# Designing a minibinder for a Zhouia lipocalin-like domain-containing protein

The target is a lipocalin-like domain-containing protein from Zhouia.

Target sequence: MPINKLPKSVLLFTTATLLSCNSNNLENKIAKDWQVTKMQRYVKVTSNGFAPMDIDISPKTSYNFKKDGKTEIITQLGSKMDGTWKNIDSTIIITAMGEKKSFKIDSISDTSMLLSSNTFKFYLRKKVQN

Starting binder sequence: MKKKYEFDIPYGEITKKELEKLKKYFKKYAEEQGLELDDVEVKNENGKKKIIIYFKNEPKDEKEYEEISKETKASLEWFFL

Structure prediction before any mutation:
Amino acid sequence: MPINKLPKSVLLFTTATLLSCNSNNLENKIAKDWQVTKMQRYVKVTSNGFAPMDIDISPKTSYNFKKDGKTEIITQLGSKMDGTWKNIDSTIIITAMGEKKSFKIDSISDTSMLLSSNTFKFYLRKKVQN
Amino acid sequence: MKKKYEFDIPYGEITKKELEKLKKYFKKYAEEQGLELDDVEVKNENGKKKIIIYFKNEPKDEKEYEEISKETKASLEWFFL
């Protein structure tokens, strides 16, 4: 008399499906048009110490990370450039002007993000879409 | 007209090694744009850095000067990010 084990297989499949849905959350949070509200540069204050210093930025400074992997950037001095991006772990890799640069995600929510390059810290807020 | 392109950069100090990297970067950039790099200078004014890029090429008119300036500025900003 064969015994069907169908209920166990169904339960395992359902559990695996739920775990897969959580794996793409970071890219979905990144893929927005972001206003840069503040930038800081680390300034040497002693031979071994650095402190952050706010720098003046254009009010138009923004990073638009599109879902198709394209990005449109307005820099702190107002220059516009186009590039591509991808997310690997806690890092955004941006390719623009023929060069790759890595930006570490220090924190991210649905409405805000902190990014770091080797030189700068970026404070980003999600732009309001109307 | 002008072959000199000045940019105010709020990035603080540029080391001697970084200046050499910047010169190599702009030599390659100039070649890709059909230009020839002459020199790159750094000046300090009131706690701000000015970066001055010289191309040997003379722009035809003010419109070409502005186009070169705009692209050079964008390339410079990306170098520092």
């Amino acid at each position: 008399m064969p015994i069907n084990k169908l209920p166990k297989s169904v339960l395992l499949f359902t559990t695996a499906t739920l775990l897969s849905c959580n794996s793409n959350n970071l890219e979905n949070k990144i893929a927005k048009d972001w206003q840069v509200t503040k930038m800081q540069r680390y300034v040497k204050v002693t031979s071994n110490g650095f402190a952050p210093m706010d720098i003046d930025i254009s009010p138009k400074t923004s990073y638009n990370f599109k879902k198709d992997g394209k990005t449109e950037i307005i820099t702190q001095l107002g220059s516009k450039m186009d590039g591509t991006w991808k997310n690997i772990d806690s890092t955004i890799i941006i390719t623009a002007m023929g060069e790759k640069k890595s930006f570490k995600i220090d924190s991210i929510s649905d409405t805000s993000m902190l990014l770091s390059s080797n030189t700068f810290k970026f404070y980003l807020r999600k732009k309001v879409q109307n | 007209m002008k072959k000199k392109y000045e940019f105010d950069i709020p990035y603080g100090e540029i080391t001697k090694k970084e200046l050499e990297k910047l010169k190599k970067y702009f030599k390659k950039y100039a070649e890709e744009q059909g230009l020839e790099l002459d020199d790159v200078e750094v000046k300090n004014e009131n706690g701000k850095k000015k970066i001055i890029i010289y191309f040997k090429n003379e722009p035809k008119d003010e419109k070409e000067y502005e186009e070169i300036s705009k692209e050079t500025k964008a390339s410079l900003e990306w170098f520092f990010l």

All structures and binding outcomes here are predictions from computed models, not measurements.

## Helix 2 and the target's methionines

The first mutant, A74F, is computed to bind less well than the starting design, which remains the current lead. In the binder's helix 2, Ala74 rests against target Met97, and phenylalanine extends that contact to Met81. However, binder Trp78 loses its hydrogen bond to the backbone of target Ala96 and its contact with Phe103. The rigid ring may be awkward to accommodate.

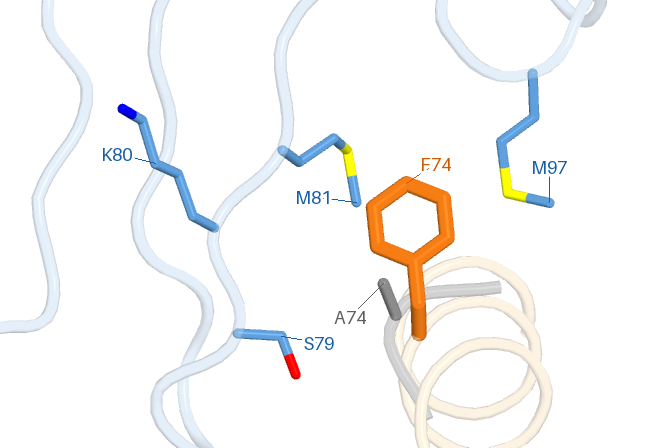
A74F near target Met81 and Met97, with the old side chain gray, the new one orange and target residues blue. Here and below, any dashes link polar atoms that lie close in one sampled model; a bond that most other predictions lack is treated as absent in the text.

With A74M, predicted binding is stronger, and this mutant becomes the current lead. Methionine also reaches target Met81 and Met97, while binder Glu13 and Glu18 gain a backbone hydrogen bond and a salt bridge, respectively, to target Arg41. Phenylalanine makes those gains too, and Trp78 suffers the same losses in both mutants, so these contacts do not explain the difference. A flexible chain probably fits this nonpolar patch better than a ring.

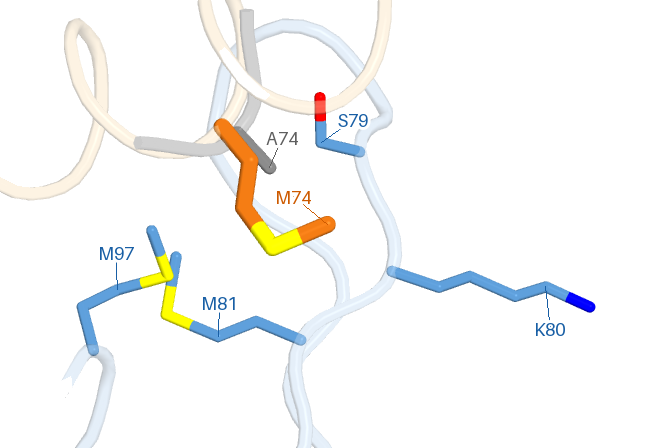
A74M near target Met81 and Met97.

## The binder's loop at Tyr11

Modelled engagement of the target falls sharply with Y11E, and the mutation is dropped. Binder Tyr11 lies against target Ile55, Gln76 and Phe120, hydrogen-bonds to Gln76, and binds Arg41 through its backbone. The mutant has no reliable bound arrangement. Glutamate replaces a broad aromatic surface with a charge that is costly to bury, which likely removes an anchor.

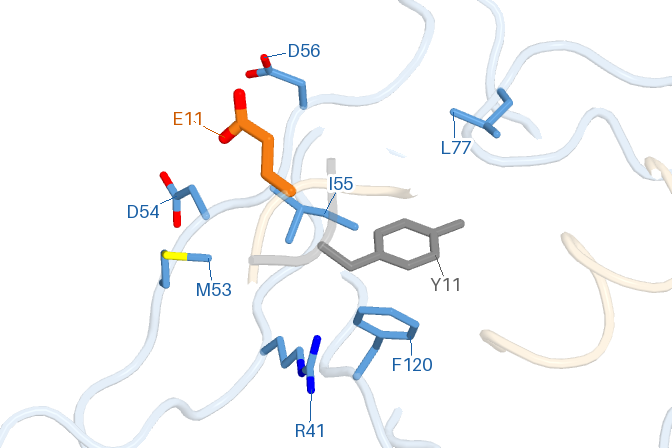
Y11E near target Arg41, Ile55 and Phe120.

## Helix 2 around target Thr75 to Met81

The mutant combining P10A, S75A and E77Q is a weaker predicted binder than the current lead and is set aside. In the binder's loop, Pro10 sits against target Asp56 and Leu77, whereas alanine only grazes the surface. Binder position 75 scarcely reaches target Met97 with either residue. Gln77 keeps the hydrogen bonds that Glu77 makes to target Thr75, Ser79 and the Leu77 backbone, but lacks its charge. Lost packing or lost charge could be responsible; this mutant cannot separate them.

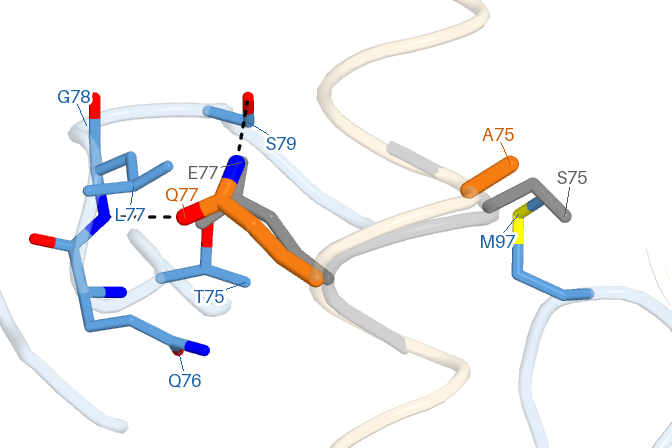
E77Q and S75A near target Thr75, Leu77, Ser79 and Met97.

With G12K, E13Q and E77R together, the binder is expected to bind far worse, and none is kept. Previously, binder Gly12 brushes target Arg41 and Met53, the Glu13 backbone bonds to Arg41, and Glu77 bonds to Thr75 and Ser79. The mutant cannot be placed on the target with confidence. Each mutation makes the binder more positive, possibly a disadvantage near Arg41, but no single one can be blamed.

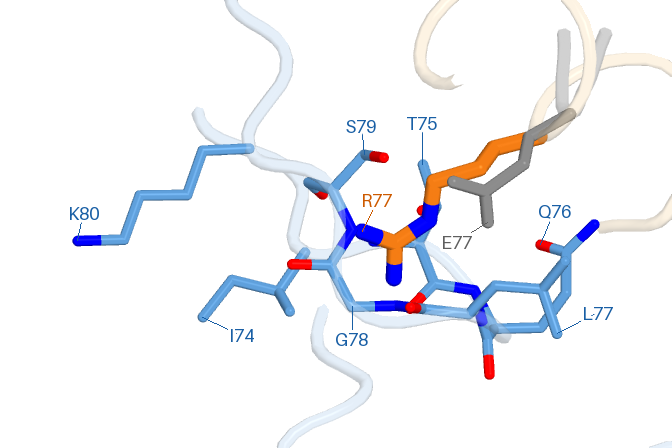
E77R near target Thr75, Leu77 and Ser79, with the mutant laid onto the earlier design's pose.

The computed effect of E77N is strongly negative for binding, so Glu77 stays. Binder Asn77 still hydrogen-bonds to target Thr75 and Ser79, losing the bond to the Leu77 backbone. That modest change hardly accounts for so large a decline. Charge may matter more, since a carboxylate generally accepts stronger hydrogen bonds from hydroxyl groups than a neutral amide does.

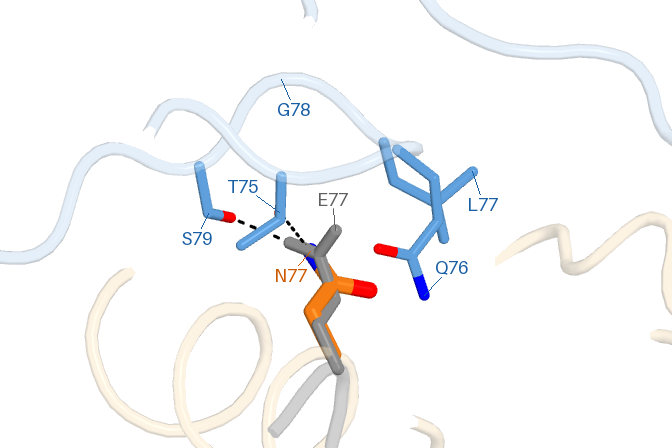
E77N near target Thr75, Leu77 and Ser79.

Against the current lead, M74E gives weaker predicted binding and is not retained. Binder Met74 nestles against target Met81 and Met97, whereas glutamate only skims them. Binder Trp78 regains its bond to the target's Ala96 backbone, evidently without compensating. A charged group seems a poor partner for these methionines.

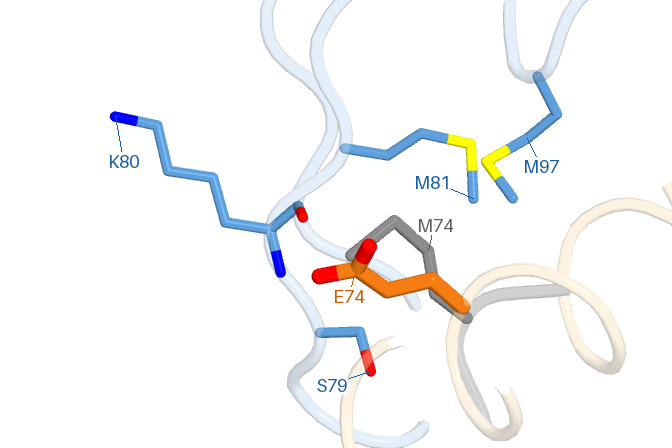
M74E near target Met81 and Met97.

Predicted engagement also drops steeply with E77R alone, leaving the current lead in place. The bonds from binder Glu77 to target Thr75, Ser79 and Leu77 give way to a complex too uncertain to interpret. Arginine is longer, positive, and a hydrogen-bond donor where glutamate is an acceptor. This mutation could by itself account for the earlier result with G12K and E13Q, though it does not show those to be harmless.

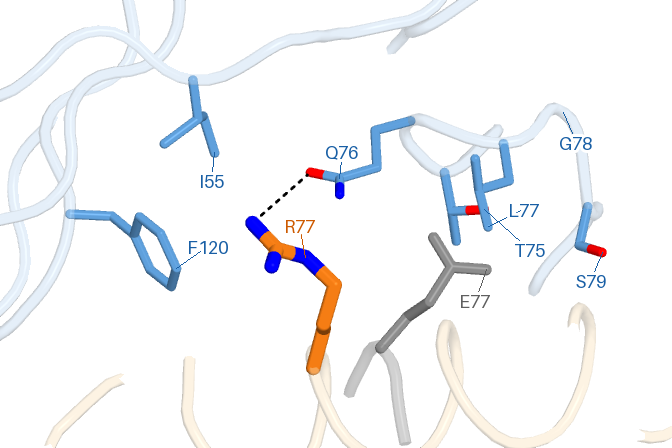
E77R near target Thr75, Leu77 and Ser79.

The K73I mutant is predicted to bind about as well as the current lead, which keeps Lys73. That lysine in helix 2 lies against target Leu77 and hydrogen-bonds to its backbone, while isoleucine makes only glancing contact with Leu77 and Ser79. The lysine's interactions therefore appear dispensable in this design.

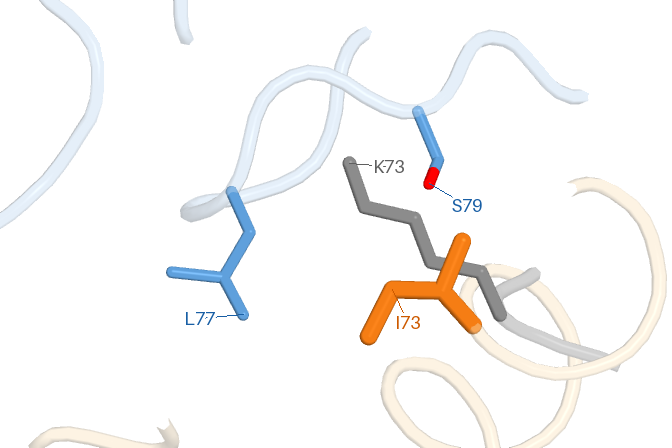
K73I near target Leu77 and Ser79.

## The binder's C-terminus

With L81A in place, the model suggests better binding, and this mutant becomes the current lead. The binder's terminal Leu81 contacts target Phe120 and Phe122 and bonds through its backbone to Ser117. Alanine gives up the aromatic contacts but keeps that bond and adds a backbone bond to target Lys101. Elsewhere, binder Pro10 gains contact with target Ile55 and binder Trp78 with target Ile73, although Trp78 loses its hold on Glu99. A smaller side chain may let the terminus and its neighbours settle more favorably.

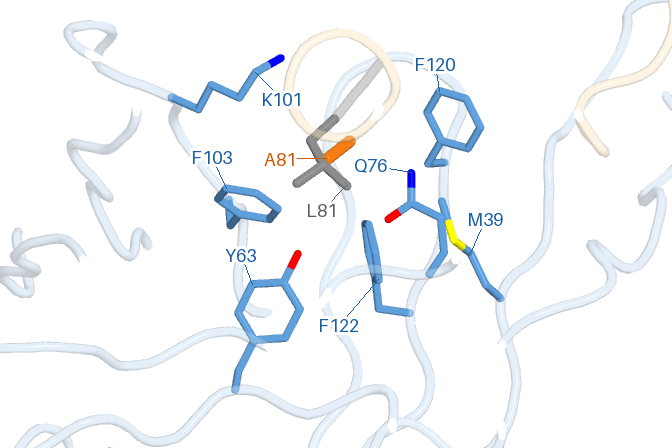
L81A near target Lys101, Phe120 and Phe122.

## The helices and target Thr75, Ser79 and Met97

Together, Y29P, E71R and E77D have a positive computed effect on binding, and all are carried into the current lead. In helix 1, binder Tyr29 only brushes target Met97, and proline makes no consistent contact. In helix 2, Arg71 lies against Met97, which Glu71 hardly reaches. Asp77 preserves the negative charge and the hydrogen bonds to target Thr75 and Ser79, while losing contact with Leu77.

Binder Tyr25 also gains contact with target Glu99, and binder Lys28 and Lys73 gain bonds to the target's Gly98 backbone and Ser79, respectively. No mutation can take sole credit. Still, aspartate is about as short as asparagine, which supports the inference that E77N suffers more from lost charge than from lost reach.

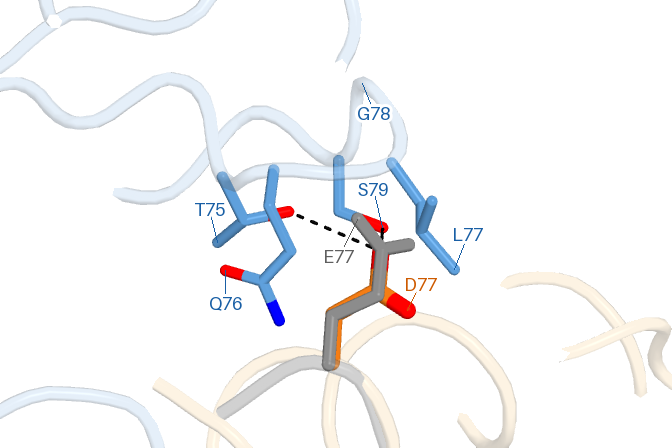
E77D near target Thr75, Leu77 and Ser79.

For D77N, F79D and A81T combined, predicted binding is far weaker, and the current lead stands. Beforehand, binder Asp77 bonds to target Thr75 and Ser79, and the backbones of Phe79 and Ala81 bond to target Lys101. The mutant yields no dependable complex. Asparagine at 77 is a suspect given its earlier result, but replacing an aromatic residue with an acid or enlarging the terminal side chain could also contribute.

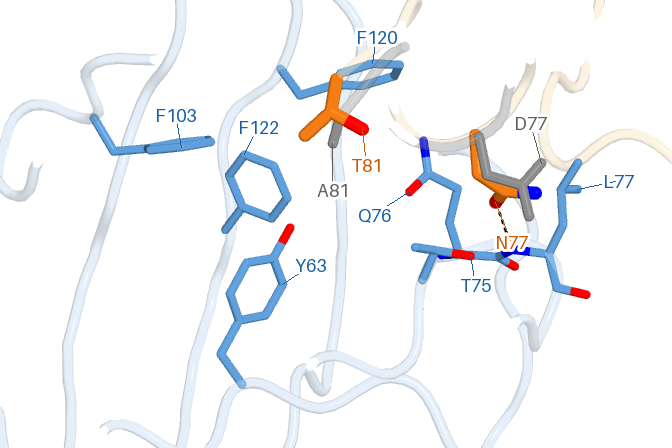
D77N and A81T near target Thr75, Phe120 and Phe122.

With D77P, modelled engagement declines severely, so Asp77 is retained. No convincing bound position emerges. Proline cannot reproduce the aspartate's side-chain bonds to target Thr75 and Ser79. Lacking a backbone NH, it may also distort helix 2 immediately before binder Trp78.

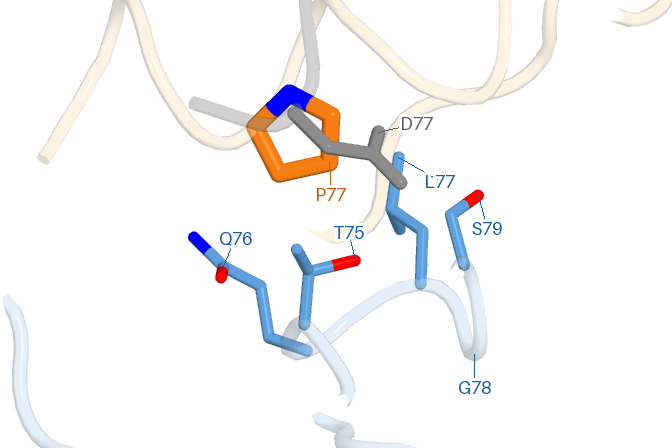
D77P near target Thr75 and Ser79.

## Helix 1 and the preceding loop

The Y25Q mutant is a much weaker predicted binder than the current lead and is discarded. Binder Tyr25 in helix 1 presses against target Glu99, which glutamine scarcely reaches. Binder Glu13 and Glu18 also lose their bonds to target Arg41, and Pro10 leaves target Ile55. These wider losses suggest that the ring helps position both helix and loop.

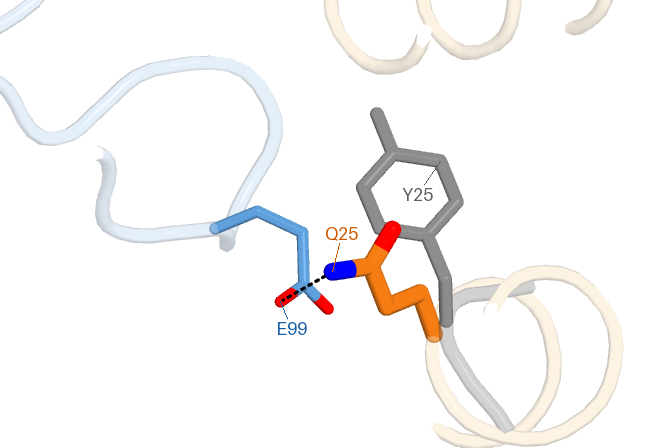
Y25Q near target Glu99, with the old binder laid onto the new pose.

With G12A, the binder is expected to bind much worse, and glycine stays. Binder Gly12 only grazes target Met53, and alanine has no persistent contact, so direct interactions explain little. Next door, however, Tyr11 loses its backbone bond to target Arg41, and Pro10 loses contact with Ile55. Glycine allows backbone angles that other residues disfavor, and this loop probably needs that freedom.

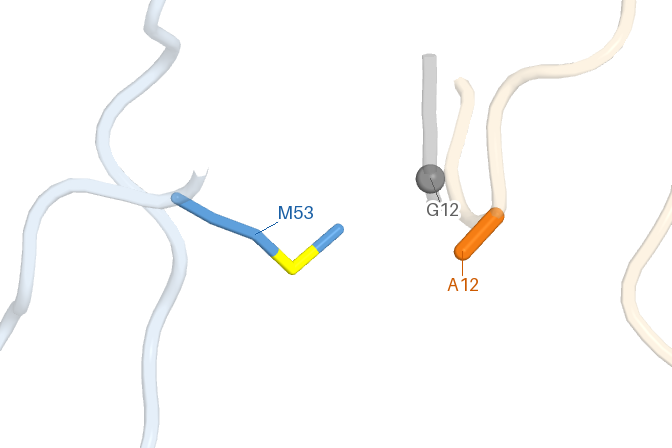
G12A near target Met53.

## Helix 2 beside target Leu77 and Ser79

The computed effect of K73E on binding is strongly negative, and the mutation is not adopted. Binder Lys73 now hydrogen-bonds to target Ser79 and the Leu77 backbone, whereas glutamate just skims Ser79. Binder Ala81 also loses its backbone bond to target Lys101. Because isoleucine is tolerated in an earlier lead, the new negative charge may matter more than the missing bonds, perhaps by repelling binder Asp77 one helical turn away.

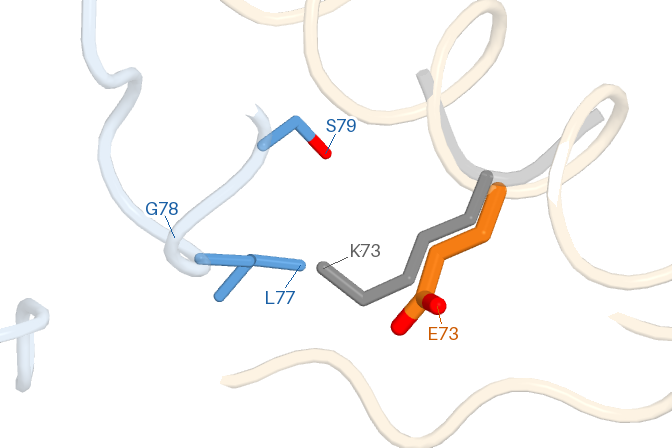
K73E near target Leu77, Gly78 and Ser79.

## What the target wants from a binder

The best design carries A74M, L81A, Y29P, E71R and E77D. It is predicted to bind far better than the starting design, with a confidently modelled interface.

Final binder sequence: MKKKYEFDIPYGEITKKELEKLKKYFKKPAEEQGLELDDVEVKNENGKKKIIIYFKNEPKDEKEYEEISKRTKMSLDWFFA

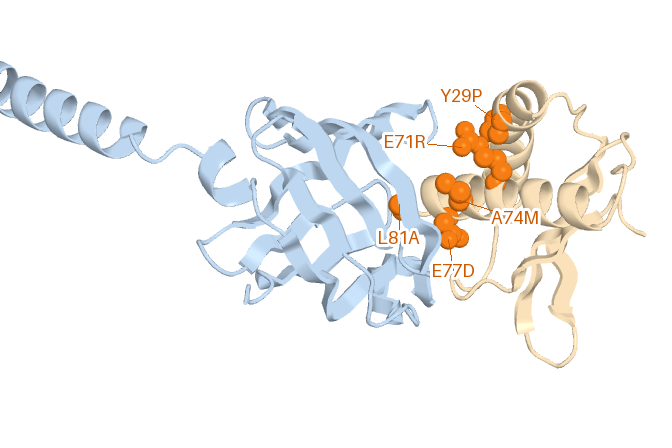
The final complex, with the target pale blue, the binder pale orange and side chains that differ from the start as orange spheres.

The predictions favor an acidic residue at binder position 77, facing target Thr75 and Ser79, and a flexible nonpolar methionine at 74, against target Met81 and Met97. Binder Trp78 is never mutated, but its extensive packing among target Ile73, Met81, Ile94, Ala96, Met97 and Phe103 suggests keeping a large aromatic there. At the binder's terminus, alanine is favored over leucine, with its backbone bonding to target Lys101 and Ser117.

Outside helix 2, the models favor binder Tyr11 against target Ile55, Gln76 and Phe120, glycine at 12, and Tyr25 against target Glu99, with binder Glu18 pairing with target Arg41. They argue against asparagine, arginine or proline at binder position 77, phenylalanine at 74, glutamate at 11, 73 or 74, glutamine at 25, and even the added methyl group of alanine at 12.